Antibody Fv variants against the DnaJ J domain

The target is the J domain of the chaperone protein DnaJ from Streptococcus thermophilus.

Target sequence: EYYDRLGLSKDASQDEIKRAYRKLSKKYHPDINKEPGAEEKYKEILEAYETLSDAQKRAAYDQYG

Starting Fv, numbered sequentially along each chain: VH: QVQLVQSGAEVKKPGASVKVSCKASGYNIGLFDTHWVRQAPGQGLEWMGRIKGLLGATKYAPRLQDRVTMTRDTSTSTVYMELSSLRSEDTAVYYCARDEGPLTGIAYWGQGTTVTVSS VL: DVVMTQSPLSLPVTLGQPASISCKSSQSLEDDDGGNLLNWFQQRPGQSPRRLIYEASKRFSGVPDRFSGSGSGTDFTLKISRVEAEDVGVYYCMQNIQLPLTFGQGTRLEIK

In silico complex, binder last:
Amino acid sequence: EYYDRLGLSKDASQDEIKRAYRKLSKKYHPDINKEPGAEEKYKEILEAYETLSDAQKRAAYDQYG
Amino acid sequence: QVQLVQSGAEVKKPGASVKVSCKASGYNIGLFDTHWVRQAPGQGLEWMGRIKGLLGATKYAPRLQDRVTMTRDTSTSTVYMELSSLRSEDTAVYYCARDEGPLTGIAYWGQGTTVTVSS
Amino acid sequence: DVVMTQSPLSLPVTLGQPASISCKSSQSLEDDDGGNLLNWFQQRPGQSPRRLIYEASKRFSGVPDRFSGSGSGTDFTLKISRVEAEDVGVYYCMQNIQLPLTFGQGTRLEIK
Repeated sequence: EYYDRLGLSKDASQDEIKRAYRKLSKKYHPDINKEPGAEEKYKEILEAYETLSDAQKRAAYDQYG
Repeated sequence: QVQLVQSGAEVKKPGASVKVSCKASGYNIGLFDTHWVRQAPGQGLEWMGRIKGLLGATKYAPRLQDRVTMTRDTSTSTVYMELSSLRSEDTAVYYCARDEGPLTGIAYWGQGTTVTVSS
Repeated sequence: DVVMTQSPLSLPVTLGQPASISCKSSQSLEDDDGGNLLNWFQQRPGQSPRRLIYEASKRFSGVPDRFSGSGSGTDFTLKISRVEAEDVGVYYCMQNIQLPLTFGQGTRLEIK
């Protein structure tokens, strides 16, 4: 679930979503984190962020999951 | 290592189109957004647009919106920019550049593709 | 759009001396976490831009420590502590707080 990937609750603000994404993207950035599984974690974070950071996509996600 | 290699120089007539390729190596282009930036002779840098790596969503500069199309092909690790209805003022070096994320901005640039538009 | 204004536009410097380039934005580049979303790039003659600084003050890997960035809000500075011959080129600031990405006009650094 996308909120869990960012460590957020379902009522998170857009600012909280952006801050969580920035923090997690630093941790798992492919140039910084070379450990096995880091790239897949980075992809998971991107998928969550690209949906939750857009108000219309977020509304659709919240309704249909 | 991260590398962006662009297609070669192009000479075009007004009214034609040009499609510039940007082949990425050393990273997964599905995980990074790519910007296109151009530089007319003796001038500064002008942002043209950005294509998101994961789903391919685009955003274009309003001045170019009717003429520019960006696409990417993750299977060949290549990003494309096509500019149609070329004019002499489109003469420029065209760069692709990788977005590093919201805090970092742009870090890696392609070598540039010179597009010359002349009668 | 965020307008970025650099000064000076031309900067002749004696080899070995410091150089300082100003970049001002038409609105704050500070995000909600207090980060300042400003890049600096170097473009040597005939080359593509090369990354120097992100988040106003952080050097990219491989950038010599004679390059430093500072500033916040709307006022930013790139400094070179001792200019070397290889530093000749045009320097650009860029904001990445919003799209469209916008650049300063460039500062041409030359050895006099």

All structures and binding changes described here are computed predictions, not measurements.

1. If heavy Glu100Tyr is introduced, predicted binding improves greatly over the starting design. In CDR-H3, heavy Glu100 makes a backbone hydrogen bond to target His29 but puts a negative charge beside target Asp31. Tyrosine keeps the hydrogen bond and packs against both residues, so the gain probably comes from replacing repulsion with aromatic contact. Neighboring contacts also rearrange, with light Asp31 gaining a salt bridge to target Lys18. This variant becomes the current lead.

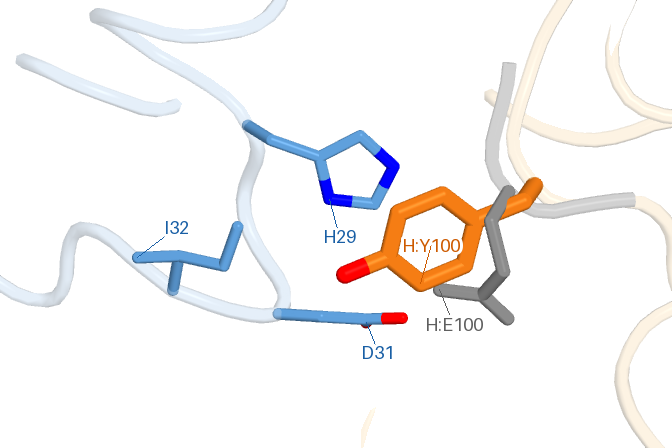
Heavy Glu100Tyr near target His29, Asp31 and Ile32, with the old side chain in gray, the new one in orange and target residues in blue. Only one of the repeated predictions is pictured each time, with dashes for its possible hydrogen bonds; only those that persist from model to model count as bonds in the text.

2. The predicted effect of heavy Phe32Ile + heavy Arg98Asp on binding is strongly unfavorable. In the current lead, heavy Phe32 (CDR-H1) rests on target His29 and Pro30, and heavy Arg98 (CDR-H3) forms a salt bridge with target Asp31 in the same loop. The variant cannot be placed reliably on the target. Reversing the charge opposite an aspartate and removing an aromatic ring are both plausible causes. Neither mutation is kept.

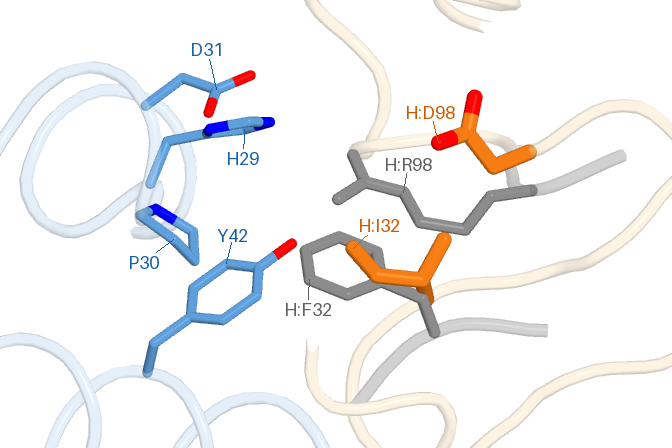
Heavy Phe32Ile + heavy Arg98Asp, shown with target His29, Pro30, Asp31 and Tyr42.

3. Carrying heavy Arg98Asn + light Asp32Gln, the modelled complex appears far less stable than the current lead. Heavy Asn98 gives up the salt bridge to target Asp31 and finds no lasting partner. In CDR-L1, light Asp32 pairs with target Lys18 but lies near the like-charged target Asp15; glutamine exchanges both interactions for a hydrogen bond to that aspartate. The missing arginine seems the likelier cost, and the pair is discarded.

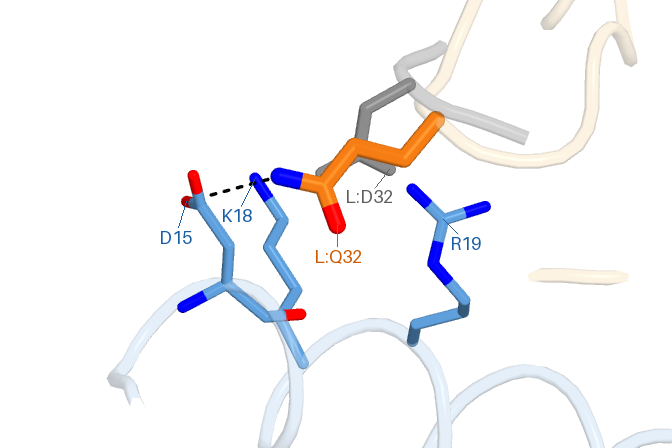
Light Asp32Gln near target Asp15, Lys18 and Arg19, with the old binder superimposed on the new pose.

4. If heavy Leu54Phe + heavy Gly101Phe is introduced, binding is predicted to weaken. Heavy Phe54 (CDR-H2) covers the same helical patch as the leucine: target Leu46, Glu47 and Glu50. Heavy Gly101 (CDR-H3) only grazes target Tyr21 and Tyr42, whereas phenylalanine lies against target Lys26 and His29. The adjacent heavy Pro102 loses its contact with target Leu46, suggesting that added bulk disturbs the fit. The current lead stands.

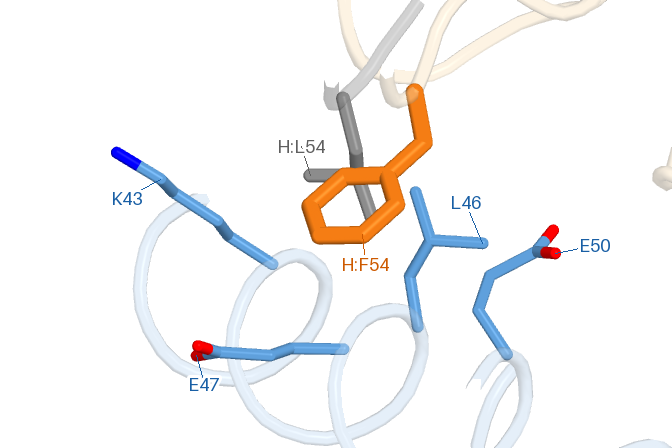
Heavy Leu54Phe beside target Lys43, Leu46, Glu47 and Glu50.

5. For heavy Lys52Thr + light Glu55Tyr, the computed effect on binding is highly unfavorable. The salt bridge from heavy Lys52 (CDR-H2) to target Glu50 gives way to a hydrogen bond and packing. Light Glu55 (CDR-L2) pairs with target Arg22, but tyrosine merely brushes target Lys26. The pose shifts, and heavy Tyr100 loses its hold on target His29. One or both charge pairs may therefore help orient the Fv. The variant is dropped.

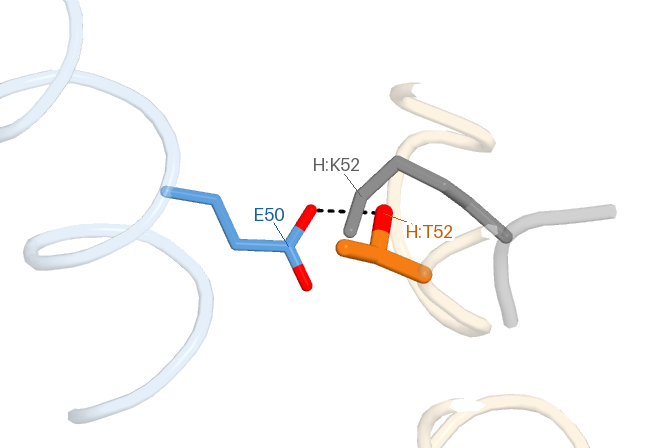
Heavy Lys52Thr opposite target Glu50.

6. With heavy Leu54Arg + light Asp31Tyr, the predicted complex looks much less stable than the current lead. Heavy Arg54 retains the leucine's packing partners and adds a salt bridge to target Glu50. Light Tyr31 (CDR-L1) lies against target Lys18 and Arg22 but cannot reproduce the aspartate's salt bridges to them, and light Asp32 also loses its bridge to target Lys18. Poorer charge pairing on this basic helix may outweigh any gain. Neither mutation is retained.

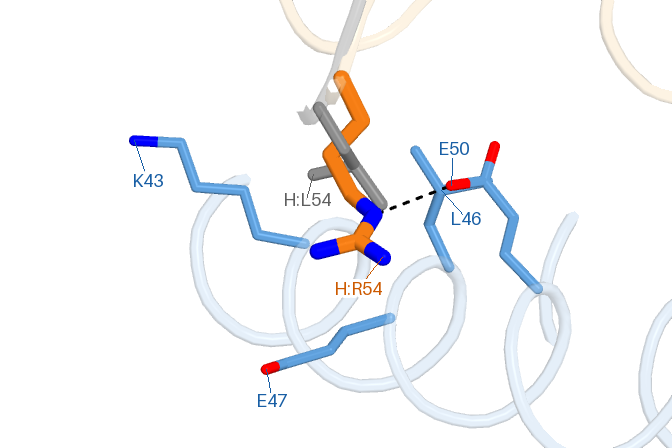
Heavy Leu54Arg with target Lys43, Leu46, Glu47 and Glu50.

7. If heavy Leu54Arg + light Asp32Glu is introduced, the prediction is impaired binding. Here heavy Arg54 forms salt bridges with target Glu47 and Glu50 but no longer covers target Leu46. Light Glu32 preserves the bridge to target Lys18 and packs against it and target Asp15. The new charge pairs may not repay the lost hydrophobic contact, although the mutations are not tested separately. The current lead is unchanged.

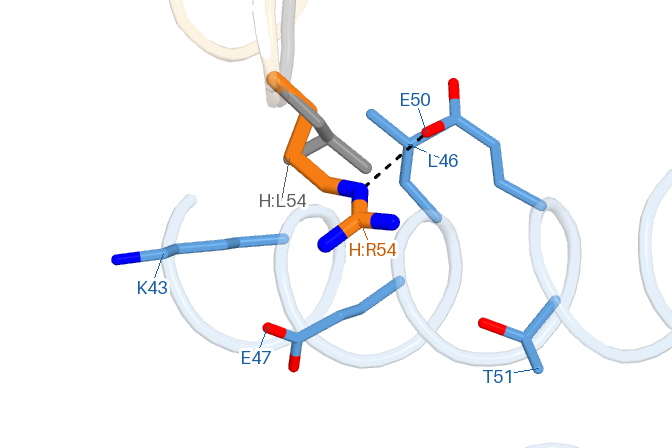
Heavy Leu54Arg alongside target Lys43, Leu46, Glu47, Glu50 and Thr51.

8. The expected effect of heavy Leu55Arg + light Asp32Ser on binding is favorable. Heavy Leu55 (CDR-H2) has no consistent target contact, and arginine only just reaches target Tyr2 and Glu47. Light Ser32 surrenders the salt bridge to target Lys18 but hydrogen-bonds to both that lysine and target Asp15. A small neutral hydroxyl plausibly suits a site between opposite charges, though the arginine may also contribute. Both mutations enter the current lead.

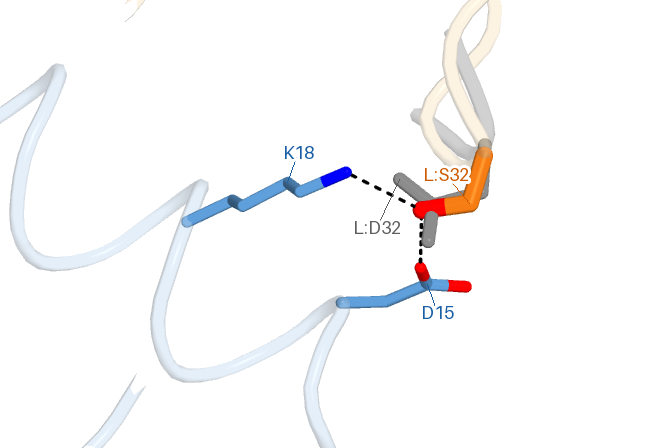
Light Asp32Ser next to target Asp15 and Lys18.

9. Carrying heavy Lys52Asn + heavy Arg55Met, the modelled complex appears less stable than the current lead. Heavy Asn52 scarcely reaches target Glu50, so the salt bridge disappears, and heavy Met55 loses the arginine's glancing contacts. Heavy Leu31 and Leu54 gain packing on target Tyr42 and Lys43, respectively, but this apparently fails to offset the removal of positive charge near an acidic helix. The pair is set aside.

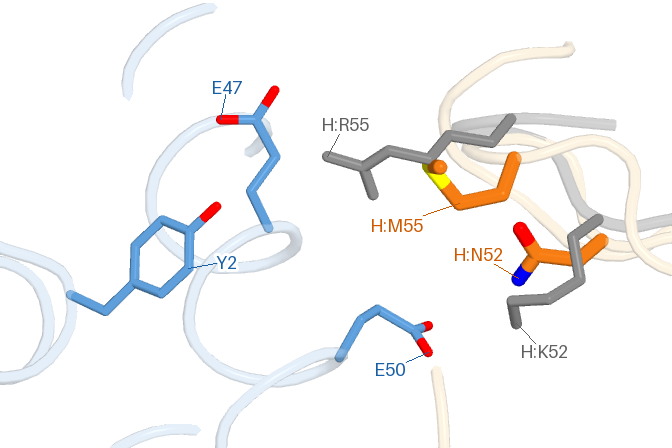
Heavy Lys52Asn + heavy Arg55Met with target Tyr2, Glu47 and Glu50.

10. If heavy Asn28Arg + heavy Leu31Tyr is introduced, predicted binding declines. In CDR-H1, heavy Arg28 replaces a hydrogen bond to target Glu39 with a salt bridge and packing. Heavy Tyr31 keeps the leucine's contacts with target Glu39 and Lys43, hydrogen-bonds to the glutamate and reaches target Tyr42. These seemingly richer contacts do not explain the decline. The current lead stays.

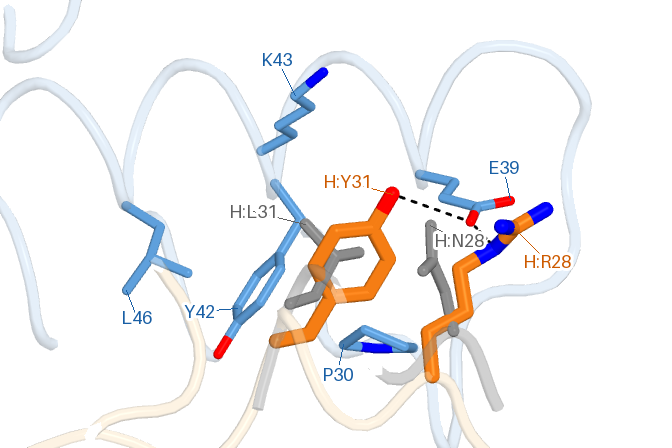
Heavy Asn28Arg + heavy Leu31Tyr near target Pro30, Glu39, Tyr42, Lys43 and Leu46.

11. For heavy Asn28His + heavy Arg98Asp, the predicted effect on binding is severely unfavorable. No dependable pose emerges, so it is unclear whether histidine can maintain the hydrogen bond to target Glu39. Variant 2 shares both heavy Arg98Asp and this behavior, which points to repulsion from target Asp31 as a likely cause. Neither mutation is carried forward.

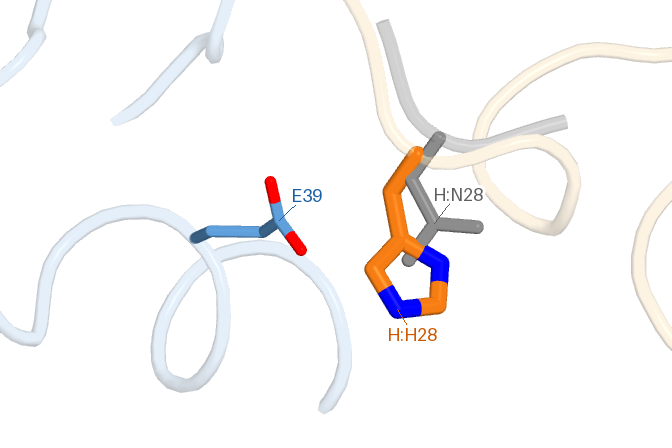
Heavy Asn28His beside target Glu39, with the variant superimposed on the earlier design's pose.

12. With heavy Ala57Gly, the computed complex appears about as stable as the current lead. Neither residue at this CDR-H2 position makes a persistent target contact, so the methyl group seems to matter little. The alanine is kept.

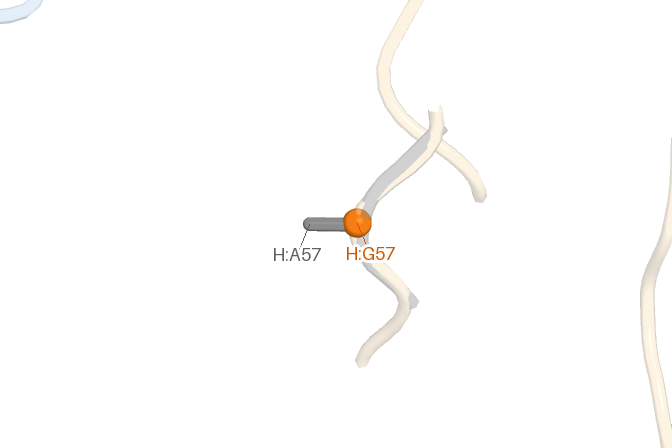
Heavy Ala57Gly, with no target residue near enough to be drawn.

13. If heavy Leu54Phe + heavy Arg98Tyr is introduced, predicted binding falls sharply. Heavy Phe54 contacts target Glu47 and Glu50 but leaves target Leu46, and heavy Tyr98 offers no stable contact in place of the bridge to target Asp31. Heavy Pro102 also loses its packing on target Leu46 and Tyr49, and light Ser32 its hydrogen bond to target Lys18. The large drop matches the other variants lacking heavy Arg98, again implicating that salt bridge. The variant is dropped.

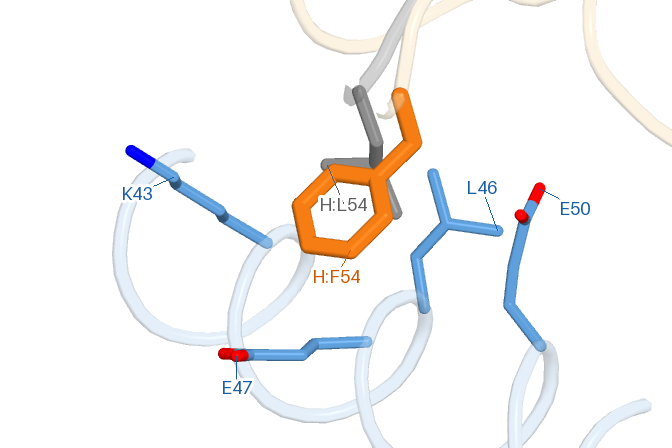
Heavy Leu54Phe, shown with target Lys43, Leu46, Glu47 and Glu50.

14. The computed effect of heavy Pro102Lys on binding is essentially null. This CDR-H3 lysine retains the proline's packing on target Tyr21, Leu46 and Tyr49, adding a backbone hydrogen bond to target Tyr21 and a salt bridge to target Glu50. However, heavy Lys52 loses its own bridge to that glutamate and sits near target Lys57. One charge pair appears simply to replace another, and the current lead keeps its proline.

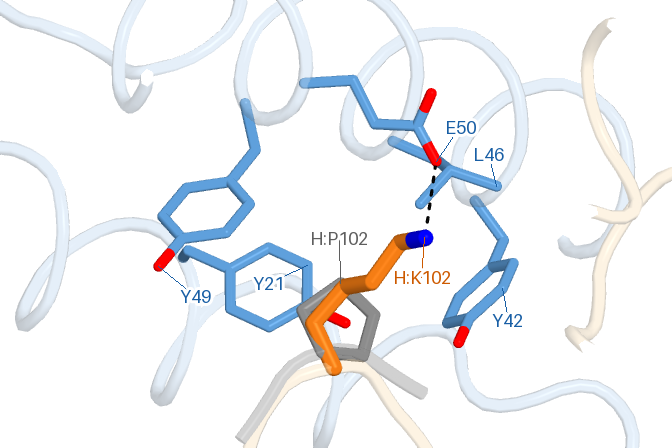
Heavy Pro102Lys among target Tyr21, Tyr42, Leu46, Tyr49 and Glu50.

15. Carrying heavy Gly26Asp, the modelled complex looks roughly as stable as the current lead. The CDR-H1 glycine only skims target Lys34, and aspartate forms no lasting contact with the target, consistent with a peripheral position. The mutation is not adopted.

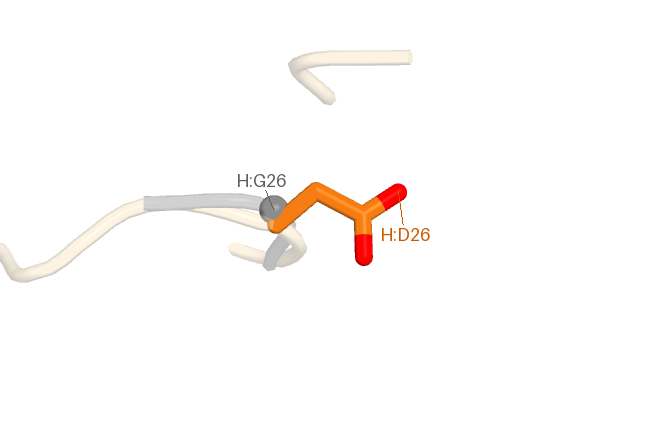
Heavy Gly26Asp, with no target residue within drawing range.

16. If heavy Pro102Gly + light Asp33Ile is introduced, predicted binding improves. Heavy Gly102 trades the proline's packing for backbone hydrogen bonds to target Tyr21 and Arg22, perhaps helped by glycine's flexibility and free amide. In CDR-L1, light Ile33 loses the aspartate's salt bridge to target Arg22 but extends its packing from target Lys18 to target Asp15 and Arg19, presumably along their nonpolar portions. Heavy Leu31 and Phe32 also gain contact with target Tyr42, while heavy Tyr100 no longer packs against target Asp31. Neither mutation can be credited alone, and both are kept.

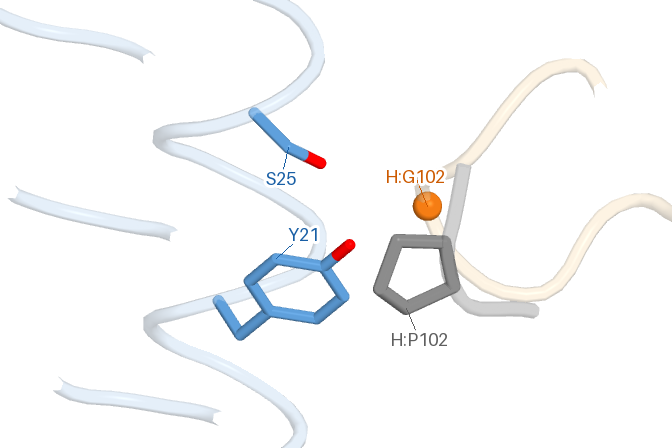
Heavy Pro102Gly near target Tyr21 and Ser25, with the old binder superimposed on the new pose.

Variant 16 is the best overall, with a confidently modelled interface and far better predicted binding than the start. It carries heavy Leu55Arg + Glu100Tyr + Pro102Gly and light Asp32Ser + Asp33Ile.

Final Fv: VH: QVQLVQSGAEVKKPGASVKVSCKASGYNIGLFDTHWVRQAPGQGLEWMGRIKGLRGATKYAPRLQDRVTMTRDTSTSTVYMELSSLRSEDTAVYYCARDYGGLTGIAYWGQGTTVTVSS VL: DVVMTQSPLSLPVTLGQPASISCKSSQSLEDSIGGNLLNWFQQRPGQSPRRLIYEASKRFSGVPDRFSGSGSGTDFTLKISRVEAEDVGVYYCMQNIQLPLTFGQGTRLEIK

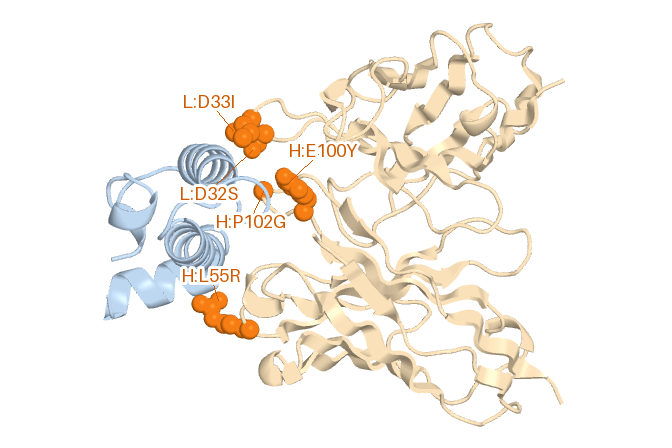
The whole final complex, with the target in pale blue, the binder in pale orange and side chains that differ from the start as orange spheres.

At the target's His29–Asp31 loop, the predictions favor arginine at heavy 98 and an uncharged aromatic residue at heavy 100, with heavy Phe32 packing alongside. Heavy Glu100Tyr is the only gain traced to a single mutation. Every variant replacing heavy Arg98 fares far worse, although each also carries a second mutation.

Along the target's Glu39–Glu50 helix, they favor leucines at heavy 31 and 54 and a lysine paired with target Glu50, supplied by heavy 52. Along the target's Asp15–Arg22 stretch, they favor acidic residues at light 31 and 55 facing target Lys18 and Arg22, a small hydroxyl at light 32, and an aliphatic residue at light 33 combined with glycine at heavy 102. Heavy Leu103 packs on the same helix. These preferences rest largely on paired mutations and modelled contacts, so they are less certain.

The predictions argue against acidic side chains near target Asp31, against removing the charges at heavy 52 and 98 or light 31 and 55, and, more tentatively, against larger residues at heavy 31, 54 and 101. Extra contacts alone do not ensure better predicted binding.